# Antibody Fv variants against UPF0102 protein O6P33_00040

The target is UPF0102 protein O6P33_00040, from Gammaproteobacteria.

Target sequence: MRRRLTKHLKIGKAAEQHALNHLKKSGLSIITQNWSCRFGEIDLIMLEQETVVFVEVRYRKNTHFGGALDSINQAKRDKLVRTAEVFLNEYPQWLEHSCRFDVITAQPCTAQVFNLDWIQDAFET

Starting Fv, numbered sequentially along each chain: VH: QVQLVQSGAEVKKPGASVKVSCKAFGYTFIFYAMHWVRQAPGQGLEWVGWIYPDDGKTRYAQKFQGRVTMTRDTSISTAYMELSRLRSDDTAVYYCARGIILFGANFDSWGQGTMVTVSS VL: DIQMTQSPSSVSASVGDRVTIACQASQYIDNLLNWYQQRPGKAPQLLINKASNLASGVPSRFSGSGSGTDFTLTINSLQPEDFATYYCQQGANGRYTFGGGTKLEIK

The predicted pose of the binder on its target:
């Protein structure tokens, strides 16, 4: 039981690291990761040229086709948007920059190997 | 349903101050920035600044820096804008509007406006 | 500051007409451009977010397009309630600037 919980946490961290590496390879640089406030947490905060990119990494254990992108419900979206607003307020140098939210869905292929689906600008309003 | 209800019209003399209130309903007040936007008679829209109700941090348009103060009382979900050393060209309708900085303000809910008239 | 130039400043049109309103930014703003409608004596209302996304409850006869510096609001098949003033607004650099407005009048 305890070993399975530790393995689950490691798989989640591996998915996040895989997403980070993918984003870096695509030309983004990291601002910070696992940034949190009392309202929630942003998995990755990246910079693409002059744009601050807030990234939610979703680990999907369930292979529900067609439903993989249905996805982040409105309450979770609101929480993520609110958390990003707090970040911008705490680090006002980034207020000068365009911002967007991206979602990366990580679906396991084998242990700690993931298929990534990167959805840019996922929160339109 | 989000609703922003503002205080009533004000008539002031040059040199005075005015404080306009905006009470929020239908959402969690501390989750969104509250912006103030004004409109002089027959003119366009002008952003004055914002307050983030959770921690009270503010940002003001350069034009108003030093004359405007934005505050809030989270216990009654109310934001305030105070403009000091009024002059006749401050005559305008002052709106509060809820916005999301991430989406480029995205003023999706507006108060009804408060007319502030500055005359000798 | 990023200057927003709207054109035309006014337009006369009839019910059923198609109208196009332009907005130009003085520098690149990606898609961070919003459109608002203001009826006489009323507060502005959000029509379009991020250049092309219709706000909740906005009729499909409204559409937005553009990216970078050049943006367009299009109103198809004008209705009596559409006679109002329209504003664009940019939010790309943490400072918010409105266009000068376009007054849409009944012909």
């Amino acid at each position: 039981m305890r070993r399975r919980l530790t393995k689950h946490l490691k798989i989640g961290k591996a998915a996040e690291q895989h997403a980070l590496n993918h984003l870096k390879k695509s030309g983004l640089s990291i601002i910070t990761q696992n940034w949190s406030c009392r309202f929630g947490e942003i998995d990755l905060i990246m910079l693409e040229q002059e744009t601050v990119v807030f990234v939610e990494v979703r680990y999907r254990k369930n292979t529900h086709f067609g439903g993989a992108l249905d996805s982040i419900n409105q309450a979770k979206r609101d929480k993520l948007v609110r958390t990003a607003e707090v970040f911008l307020n705490e680090y006002p140098q980034w207020l000068e920059h365009s911002c967007r939210f991206d979602v990366i869905t990580a679906q396991p292929c084998t242990a700690q190997v993931f298929n990534l689906d990167w959805i840019q600008d996922a929160f339109e309003t | 349903q989000v609703q922003l209800v503002q205080s009533g019209a004000e008539v002031k003399k040059p040199g005075a101050s005015v404080k306009v209130s905006c009470k929020a309903f239908g959402y969690t007040f501390i989750f969104y920035a509250m912006h103030w936007v004004r409109q002089a008679p027959g003119q366009g829209l002008e952003w004055v600044g914002w307050i983030y109700p959770d921690d009270g941090k503010t940002r003001y348009a350069q034009k108003f820096q030093g004359r405007v103060t934005m505050t809030r009382d989270t216990s009654i979900s109310t934001a305030y804008m105070e403009l000091s050393r009024l002059r006749s060209d401050d005559t305008a309708v002052y709106y509060c509007a809820r916005g999301i900085i991430l989406f480029g303000a995205n003023f999706d809910s507006w108060g009804q406006g408060t007319m502030v008239t500055v005359s000798s | 500051d990023i200057q927003m130039t709207q054109s035309p400043s006014s337009v006369s049109a009839s019910v059923g007409d198609r109208v196009t309103i332009a907005c130009q930014a003085s520098q690149y703003i990606d898609n961070l451009l919003n459109w608002y409608q203001q009826r006489p004596g009323k507060a502005p209302q959000l029509l379009i977010n991020k250049a092309s996304n219709l706000a909740s409850g906005v009729p499909s006869r409204f559409s937005g397009s553009g990216s970078g510096t050049d943006f367009t609001l299009t109103i198809n098949s004008l209705q009596p309630e559409d006679f109002a003033t329209y504003y664009c607004q940019q939010g790309a650099n943490g400072r918010y600037t409105f266009g000068g407005g376009t007054k849409l009048e009944i012909k």

All structures and outcomes here are computed from models of the binding interface, not measured.

## Step 1: heavy I30Q and Y52T

Heavy Ile30 in CDR-H1 grazes target Arg38 and Phe39, while heavy Tyr52 in CDR-H2 rests against target Asn89. With both mutated, predicted binding is much weaker, and the starting design remains the incumbent. The variant has no reliable pose. Threonine may be too short to replace the ring, but the two effects cannot be separated.

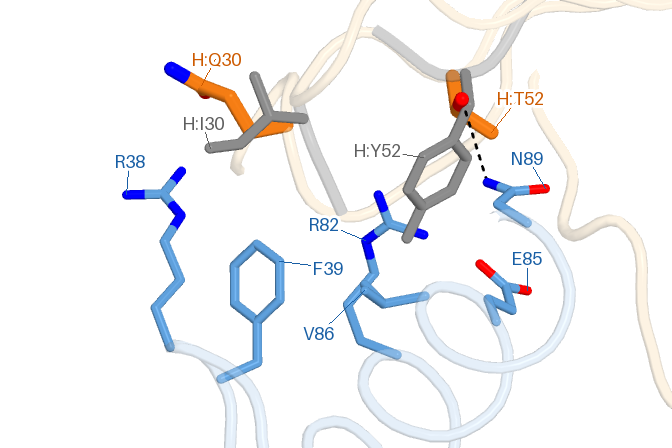
Heavy Y52T and I30Q, with old side chains in gray, new ones in orange, and target residues including Arg38, Phe39 and Asn89 in blue. These views use one predicted model apiece and draw its polar contacts as dashes; the description keeps to bonds found in a majority of the models.

## Step 2: heavy F103I

Heavy Phe103 in CDR-H3 lies against target Val81, Phe123 and Thr125. Isoleucine is expected to reduce affinity sharply and is dropped. Its contacts are uncertain, but since it is also nonpolar, the ring's size and flat shape probably matter beyond hydrophobicity alone.

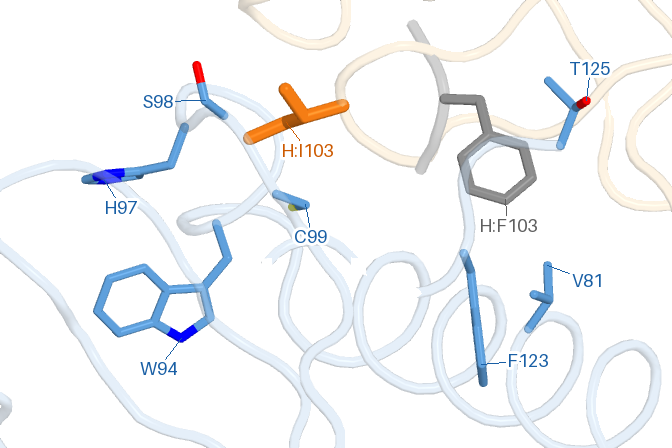
Heavy F103I overlaid on the incumbent's pose, with target Val81, Phe123 and Thr125.

## Step 3: heavy F103D and light A92Y

Heavy Phe103 becomes aspartate, and light Ala92 in CDR-L3, which shares a backbone hydrogen bond with target Ser98, becomes tyrosine. The pair is predicted to diminish binding greatly and is discarded. No dependable pose emerges. A charge beside target Val81 and Phe123 could be costly, as could the added bulk in the light chain.

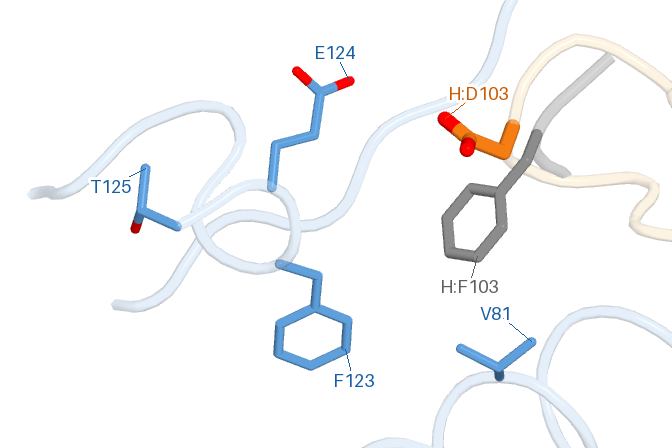
Heavy F103D with target Val81, Phe123, Glu124 and Thr125.

## Step 4: heavy I100A

Heavy Ile100 in CDR-H3 leans on target Glu85. Predicted binding is weaker with alanine, so isoleucine stays. The variant cannot be placed with confidence, though trimming the side chain plausibly removes packing against the target or within the loop.

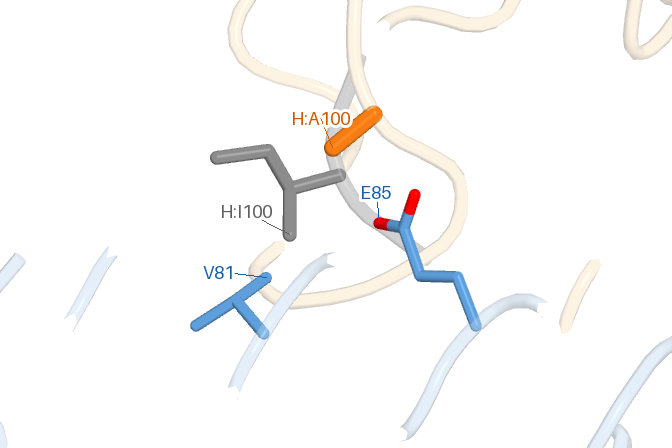
Heavy I100A with target Val81 and Glu85.

## Step 5: heavy F31Q and light G94I

Heavy Phe31 in CDR-H1 contacts target Phe39 and Arg82, and light Gly94 in CDR-L3 forms a main-chain hydrogen bond with target Leu95. Replacing both is expected to reduce affinity substantially, and the incumbent stands. The new contacts are unresolved. Lost aromatic packing and strain from a branched residue in place of glycine are both possible causes.

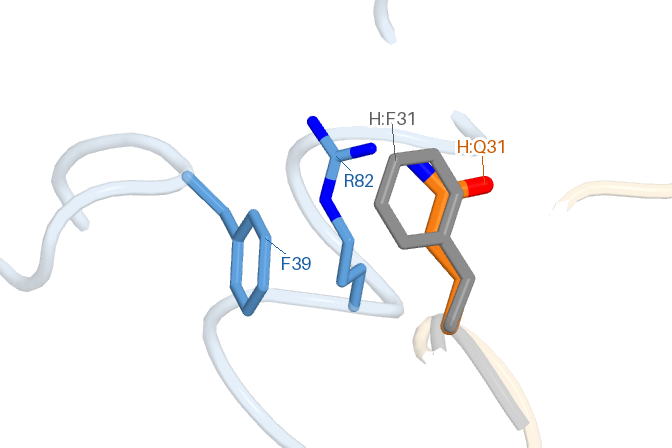
Heavy F31Q overlaid on the incumbent's pose, with target Phe39 and Arg82.

## Step 6: heavy G99T

Heavy Gly99, at the start of CDR-H3, makes no consistent contact with the target. Threonine is predicted to boost binding, and this variant becomes the incumbent.

Heavy Thr99 has no lasting target contact either. Elsewhere, heavy Arg59 loses its packing with target Leu95, heavy Ile100 loses its packing with target Glu85, and light Ala92 loses its hydrogen bond to target Ser98. The contacts therefore do not explain the gain. One possibility is that threonine, being less flexible than glycine, steadies the loop.

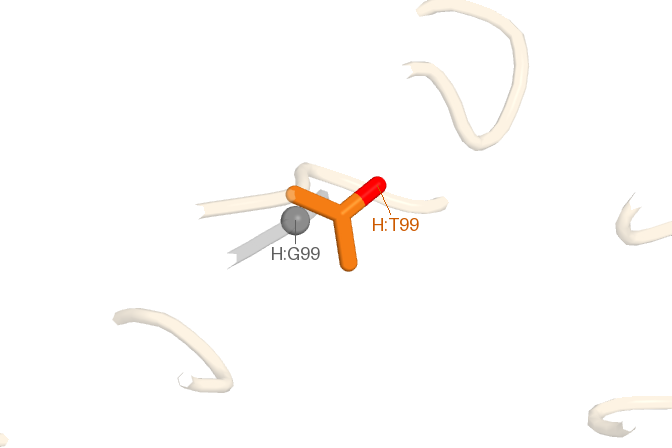
Heavy G99T, with no target residue near enough to be drawn.

## Step 7: heavy F103P

In the new incumbent, heavy Phe103 meets target Phe123, Glu124 and Thr125. Proline makes predicted binding far weaker and is not kept. The model offers no trustworthy pose, but proline removes the aromatic surface and may also distort the CDR-H3 backbone.

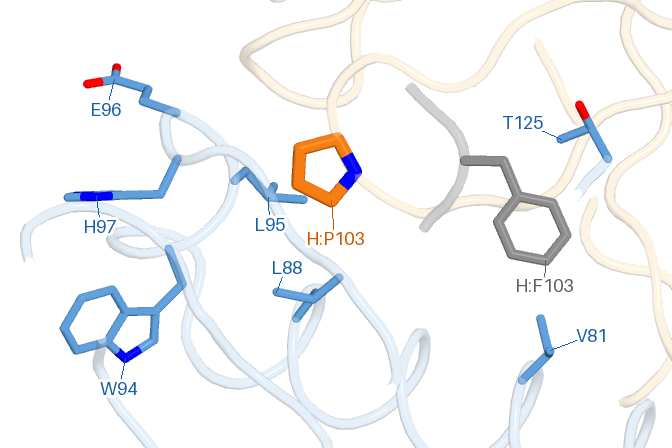
Heavy F103P overlaid on the incumbent's pose, with target residues including Val81, Leu88 and Thr125.

## Step 8: heavy D54P and light L32Y

Heavy Asp54 in CDR-H2 makes a backbone hydrogen bond to target Arg38, touches target Phe39 and forms a salt bridge with target Arg82. Light Leu32 in CDR-L1 sits against target Ser98. Together the mutations are expected to reduce affinity greatly, leaving the incumbent in place. The resulting geometry is uncertain. The lost salt bridge or crowding by the larger tyrosine could be responsible.

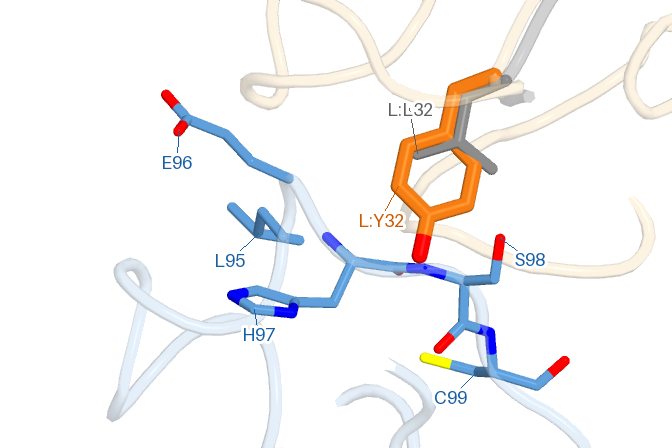
Light L32Y overlaid on the incumbent's pose, with the target stretch from Leu95 to Cys99.

## Step 9: heavy F31K and I101L

Heavy Phe31 now contacts target Phe39, Asp78, Lys79 and Arg82. Heavy Ile101 in CDR-H3 hydrogen-bonds through its backbone to target Glu85 and nestles against target Glu85 and Leu95. Predicted binding is much weaker, and neither mutation is retained. No pose is well supported. Lysine may be repelled by target Lys79 and Arg82, and leucine's different branching may fit less well.

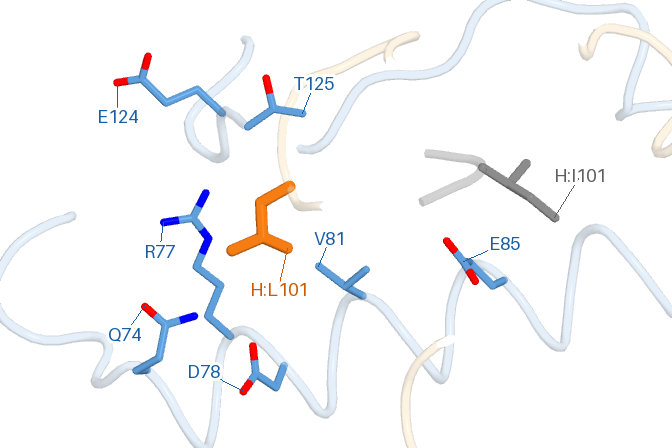
Heavy I101L overlaid on the incumbent's pose, with target residues including Asp78, Val81 and Glu85.

## Step 10: heavy D54P and light D30S

Heavy Asp54 engages target Arg38, Phe39 and Arg82, while light Asp30 in CDR-L1 hydrogen-bonds to the backbone and side chain of target Ser98. This combination is expected to enhance affinity, so both mutations join heavy G99T in the incumbent.

Heavy Pro54 has no persistent target contact, and light Ser30 only brushes target Glu96 and Ser98, so new contacts do not account for the result. Proline might stiffen CDR-H2, or serine might ease repulsion near target Glu96, but neither mutation is tested alone. Because proline is tolerated here, light L32Y becomes the likelier cause of the loss in step 8.

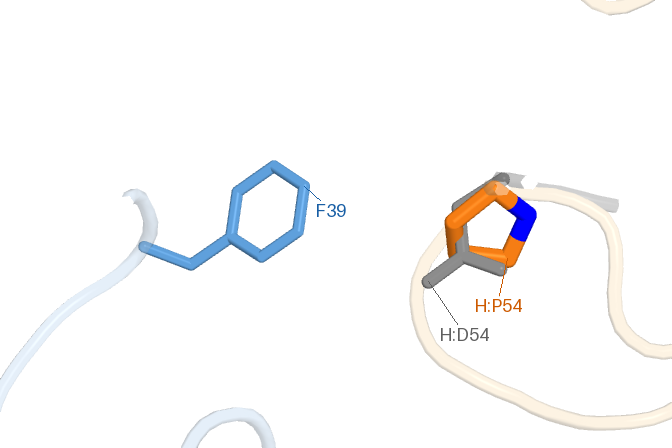
Heavy D54P and target Phe39, with the previous binder overlaid on the new pose.

## Step 11: light K50Y

Light Lys50 in CDR-L2 donates a hydrogen bond to the backbone of target Cys99. Tyrosine is predicted to diminish binding severely, and lysine stays. The variant's placement is unreliable, but a rigid ring probably cannot reproduce the reach of lysine's flexible, charged side chain.

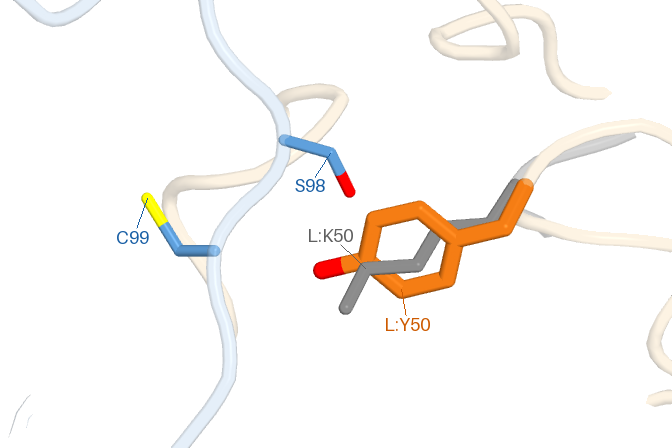
Light K50Y overlaid on the incumbent's pose, with target Ser98 and Cys99.

## Step 12: heavy Y52I and F103A

Heavy Tyr52 still rests on target Asn89, and heavy Phe103 now touches target Val81 and Glu124. Without the two rings, predicted binding is far weaker, and the incumbent holds. New contacts cannot be assigned. The loss fits the earlier sensitivity of heavy Phe103, though either mutation may contribute.

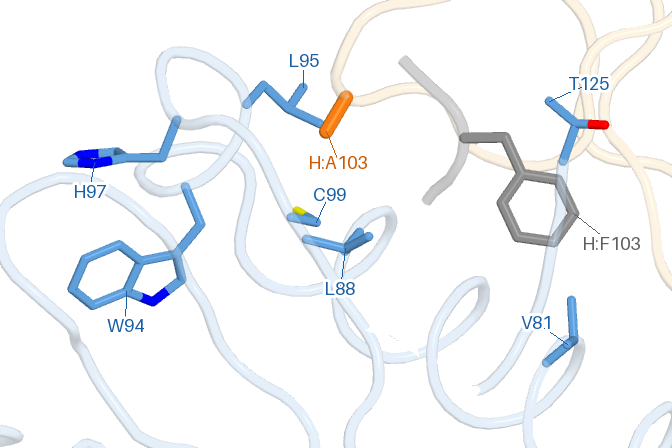
Heavy F103A overlaid on the incumbent's pose, with target residues including Val81, Leu88 and Thr125.

## Step 13: heavy Y32D and I101R

Heavy Tyr32 in CDR-H1 lies against target Glu85. Heavy Ile101 keeps its backbone bond to that glutamate and contacts target Glu85, Leu88 and Leu95. The pair is expected to reduce affinity sharply and is set aside. There is no convincing pose. Aspartate could repel the glutamate, while arginine would bring a charge to the target's nonpolar leucines.

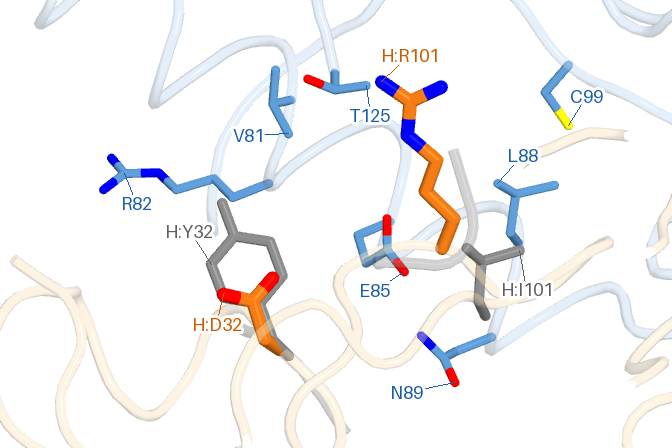
Heavy I101R and Y32D overlaid on the incumbent's pose, with target residues including Arg82, Glu85 and Leu88.

## Step 14: heavy I100G

Heavy Ile100 now only skims target Val81 and Glu85. Glycine is predicted to diminish binding greatly and is rejected. The pose is uncertain, and such light contacts hardly explain the loss. Taken with the alanine variant, it suggests that isoleucine helps hold CDR-H3 in shape.

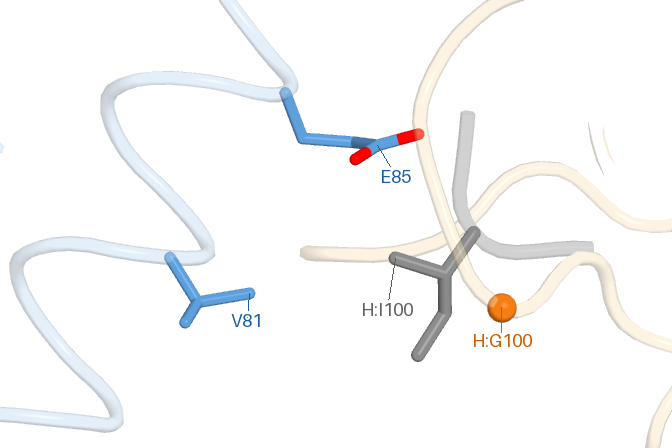
Heavy I100G overlaid on the incumbent's pose, with target Val81 and Glu85.

## Step 15: heavy F31Y and I101L

Heavy Phe31 sits against target Phe39 and Arg82, and heavy Ile101 against target Glu85, Leu88 and Leu95. Predicted binding is much weaker after these conservative swaps, so the incumbent is unchanged. No firm contacts can be read from the model. Heavy I101L also appears in step 9, hinting that branching matters, but both times heavy Phe31 changes with it.

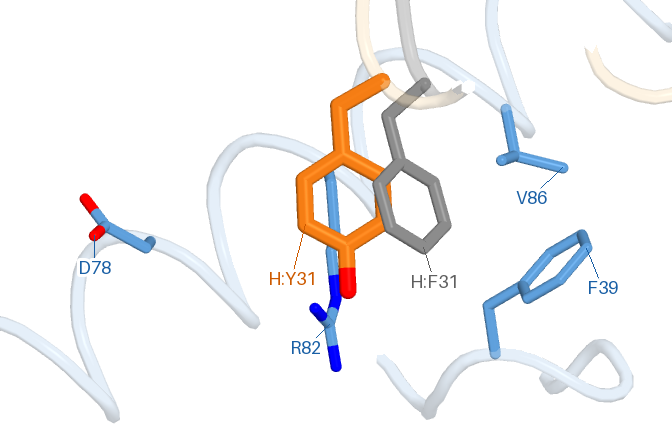
Heavy F31Y overlaid on the incumbent's pose, with target Phe39, Asp78, Arg82 and Val86.

## Step 16: heavy Y52S

Heavy Tyr52, the partner of target Asn89, is mutated on its own. Serine is expected to reduce affinity substantially and is not carried forward. Heavy Ser52 makes no stable target contact, and heavy Phe103 also loses its packing with target Val81. The tyrosine may therefore help seat the wider interface, which would fit the losses in the variants carrying threonine or isoleucine here.

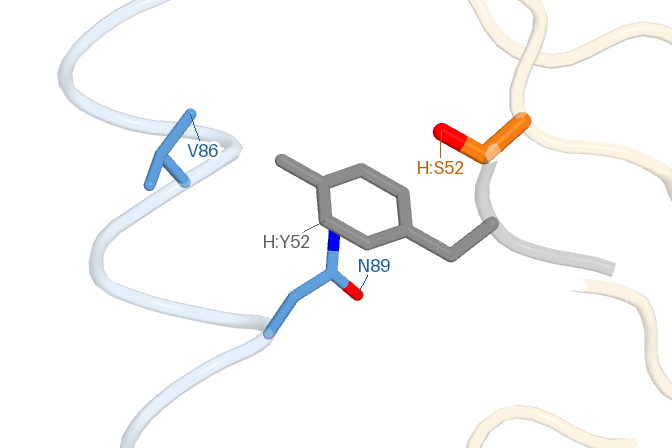
Heavy Y52S with target Val86 and Asn89.

## Step 17: heavy F103L and light A92P

Heavy Phe103 contacts target Val81 and Glu124, while light Ala92 makes only glancing contact with target Leu95 and Glu96. The double mutation is predicted to diminish binding heavily and is dropped. Its pose remains unresolved. Leucine may lack the ring's flat surface, and proline may reshape CDR-L3.

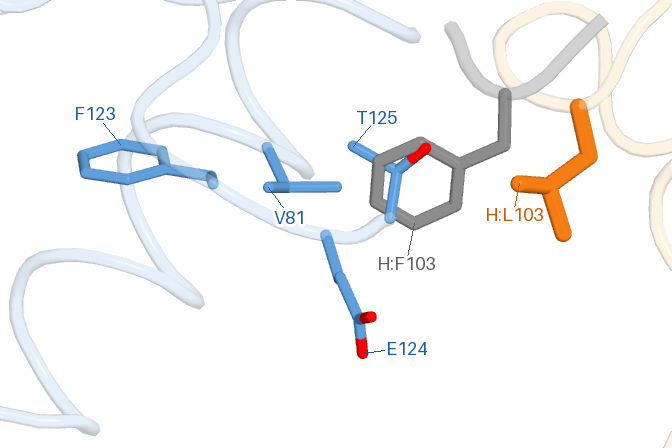
Heavy F103L with target Val81, Phe123, Glu124 and Thr125.

## The resulting design

The best design carries heavy G99T, heavy D54P and light D30S. Its predicted binding is much stronger than that of the start, and its interface is modelled with moderate confidence.

Final Fv: VH: QVQLVQSGAEVKKPGASVKVSCKAFGYTFIFYAMHWVRQAPGQGLEWVGWIYPPDGKTRYAQKFQGRVTMTRDTSISTAYMELSRLRSDDTAVYYCARTIILFGANFDSWGQGTMVTVSS VL: DIQMTQSPSSVSASVGDRVTIACQASQYISNLLNWYQQRPGKAPQLLINKASNLASGVPSRFSGSGSGTDFTLTINSLQPEDFATYYCQQGANGRYTFGGGTKLEIK

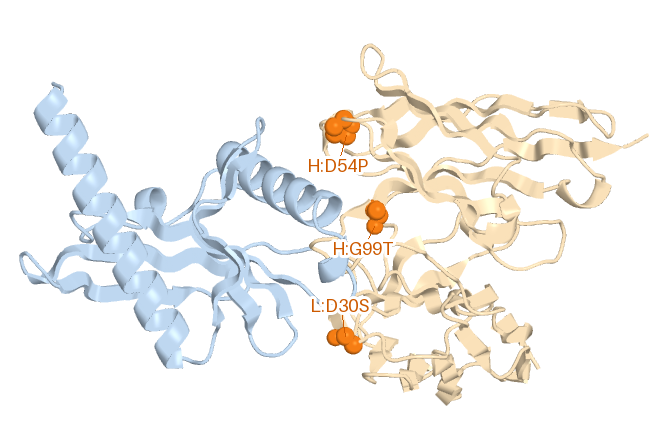
The whole complex, with the target in pale blue, the binder in pale orange and side chains that differ from the start as orange spheres.

## What this target wants from a binder

The predictions favor a hydrophobic CDR-H3 laid against the target helix bearing Val81, Glu85 and Leu88. Heavy Ile101 and Leu102 both hydrogen-bond through their backbones to target Glu85. Heavy Leu102, never mutated here, also reaches the target's strand residues Phe54, Cys99, Arg100 and Phe101. Phenylalanine is preferred at heavy position 103, where even isoleucine falls far short, and heavy position 100 favors isoleucine over small residues.

Around this core, the models place aromatic rings on the target: heavy Phe31 on target Phe39 and Arg82, heavy Tyr32 on target Glu85, and heavy Tyr52 on target Asn89. Only the last is tested alone. The light chain adds hydrogen bonds from its Tyr28, Asn31 and Lys50 to target Glu50, Ser98 and Cys99, respectively, while light Leu32 lies along target Glu96 to Ser98.

The predicted gains come from residues that end up with little direct contact: threonine at heavy 99, and proline at heavy 54 together with serine at light 30. The predictions argue against shrinking the hydrophobic side chains of CDR-H3, removing the interface rings or exchanging light Lys50 for tyrosine. Less directly, the paired mutations also caution against putting charges into the hydrophobic loop or enlarging light Leu32.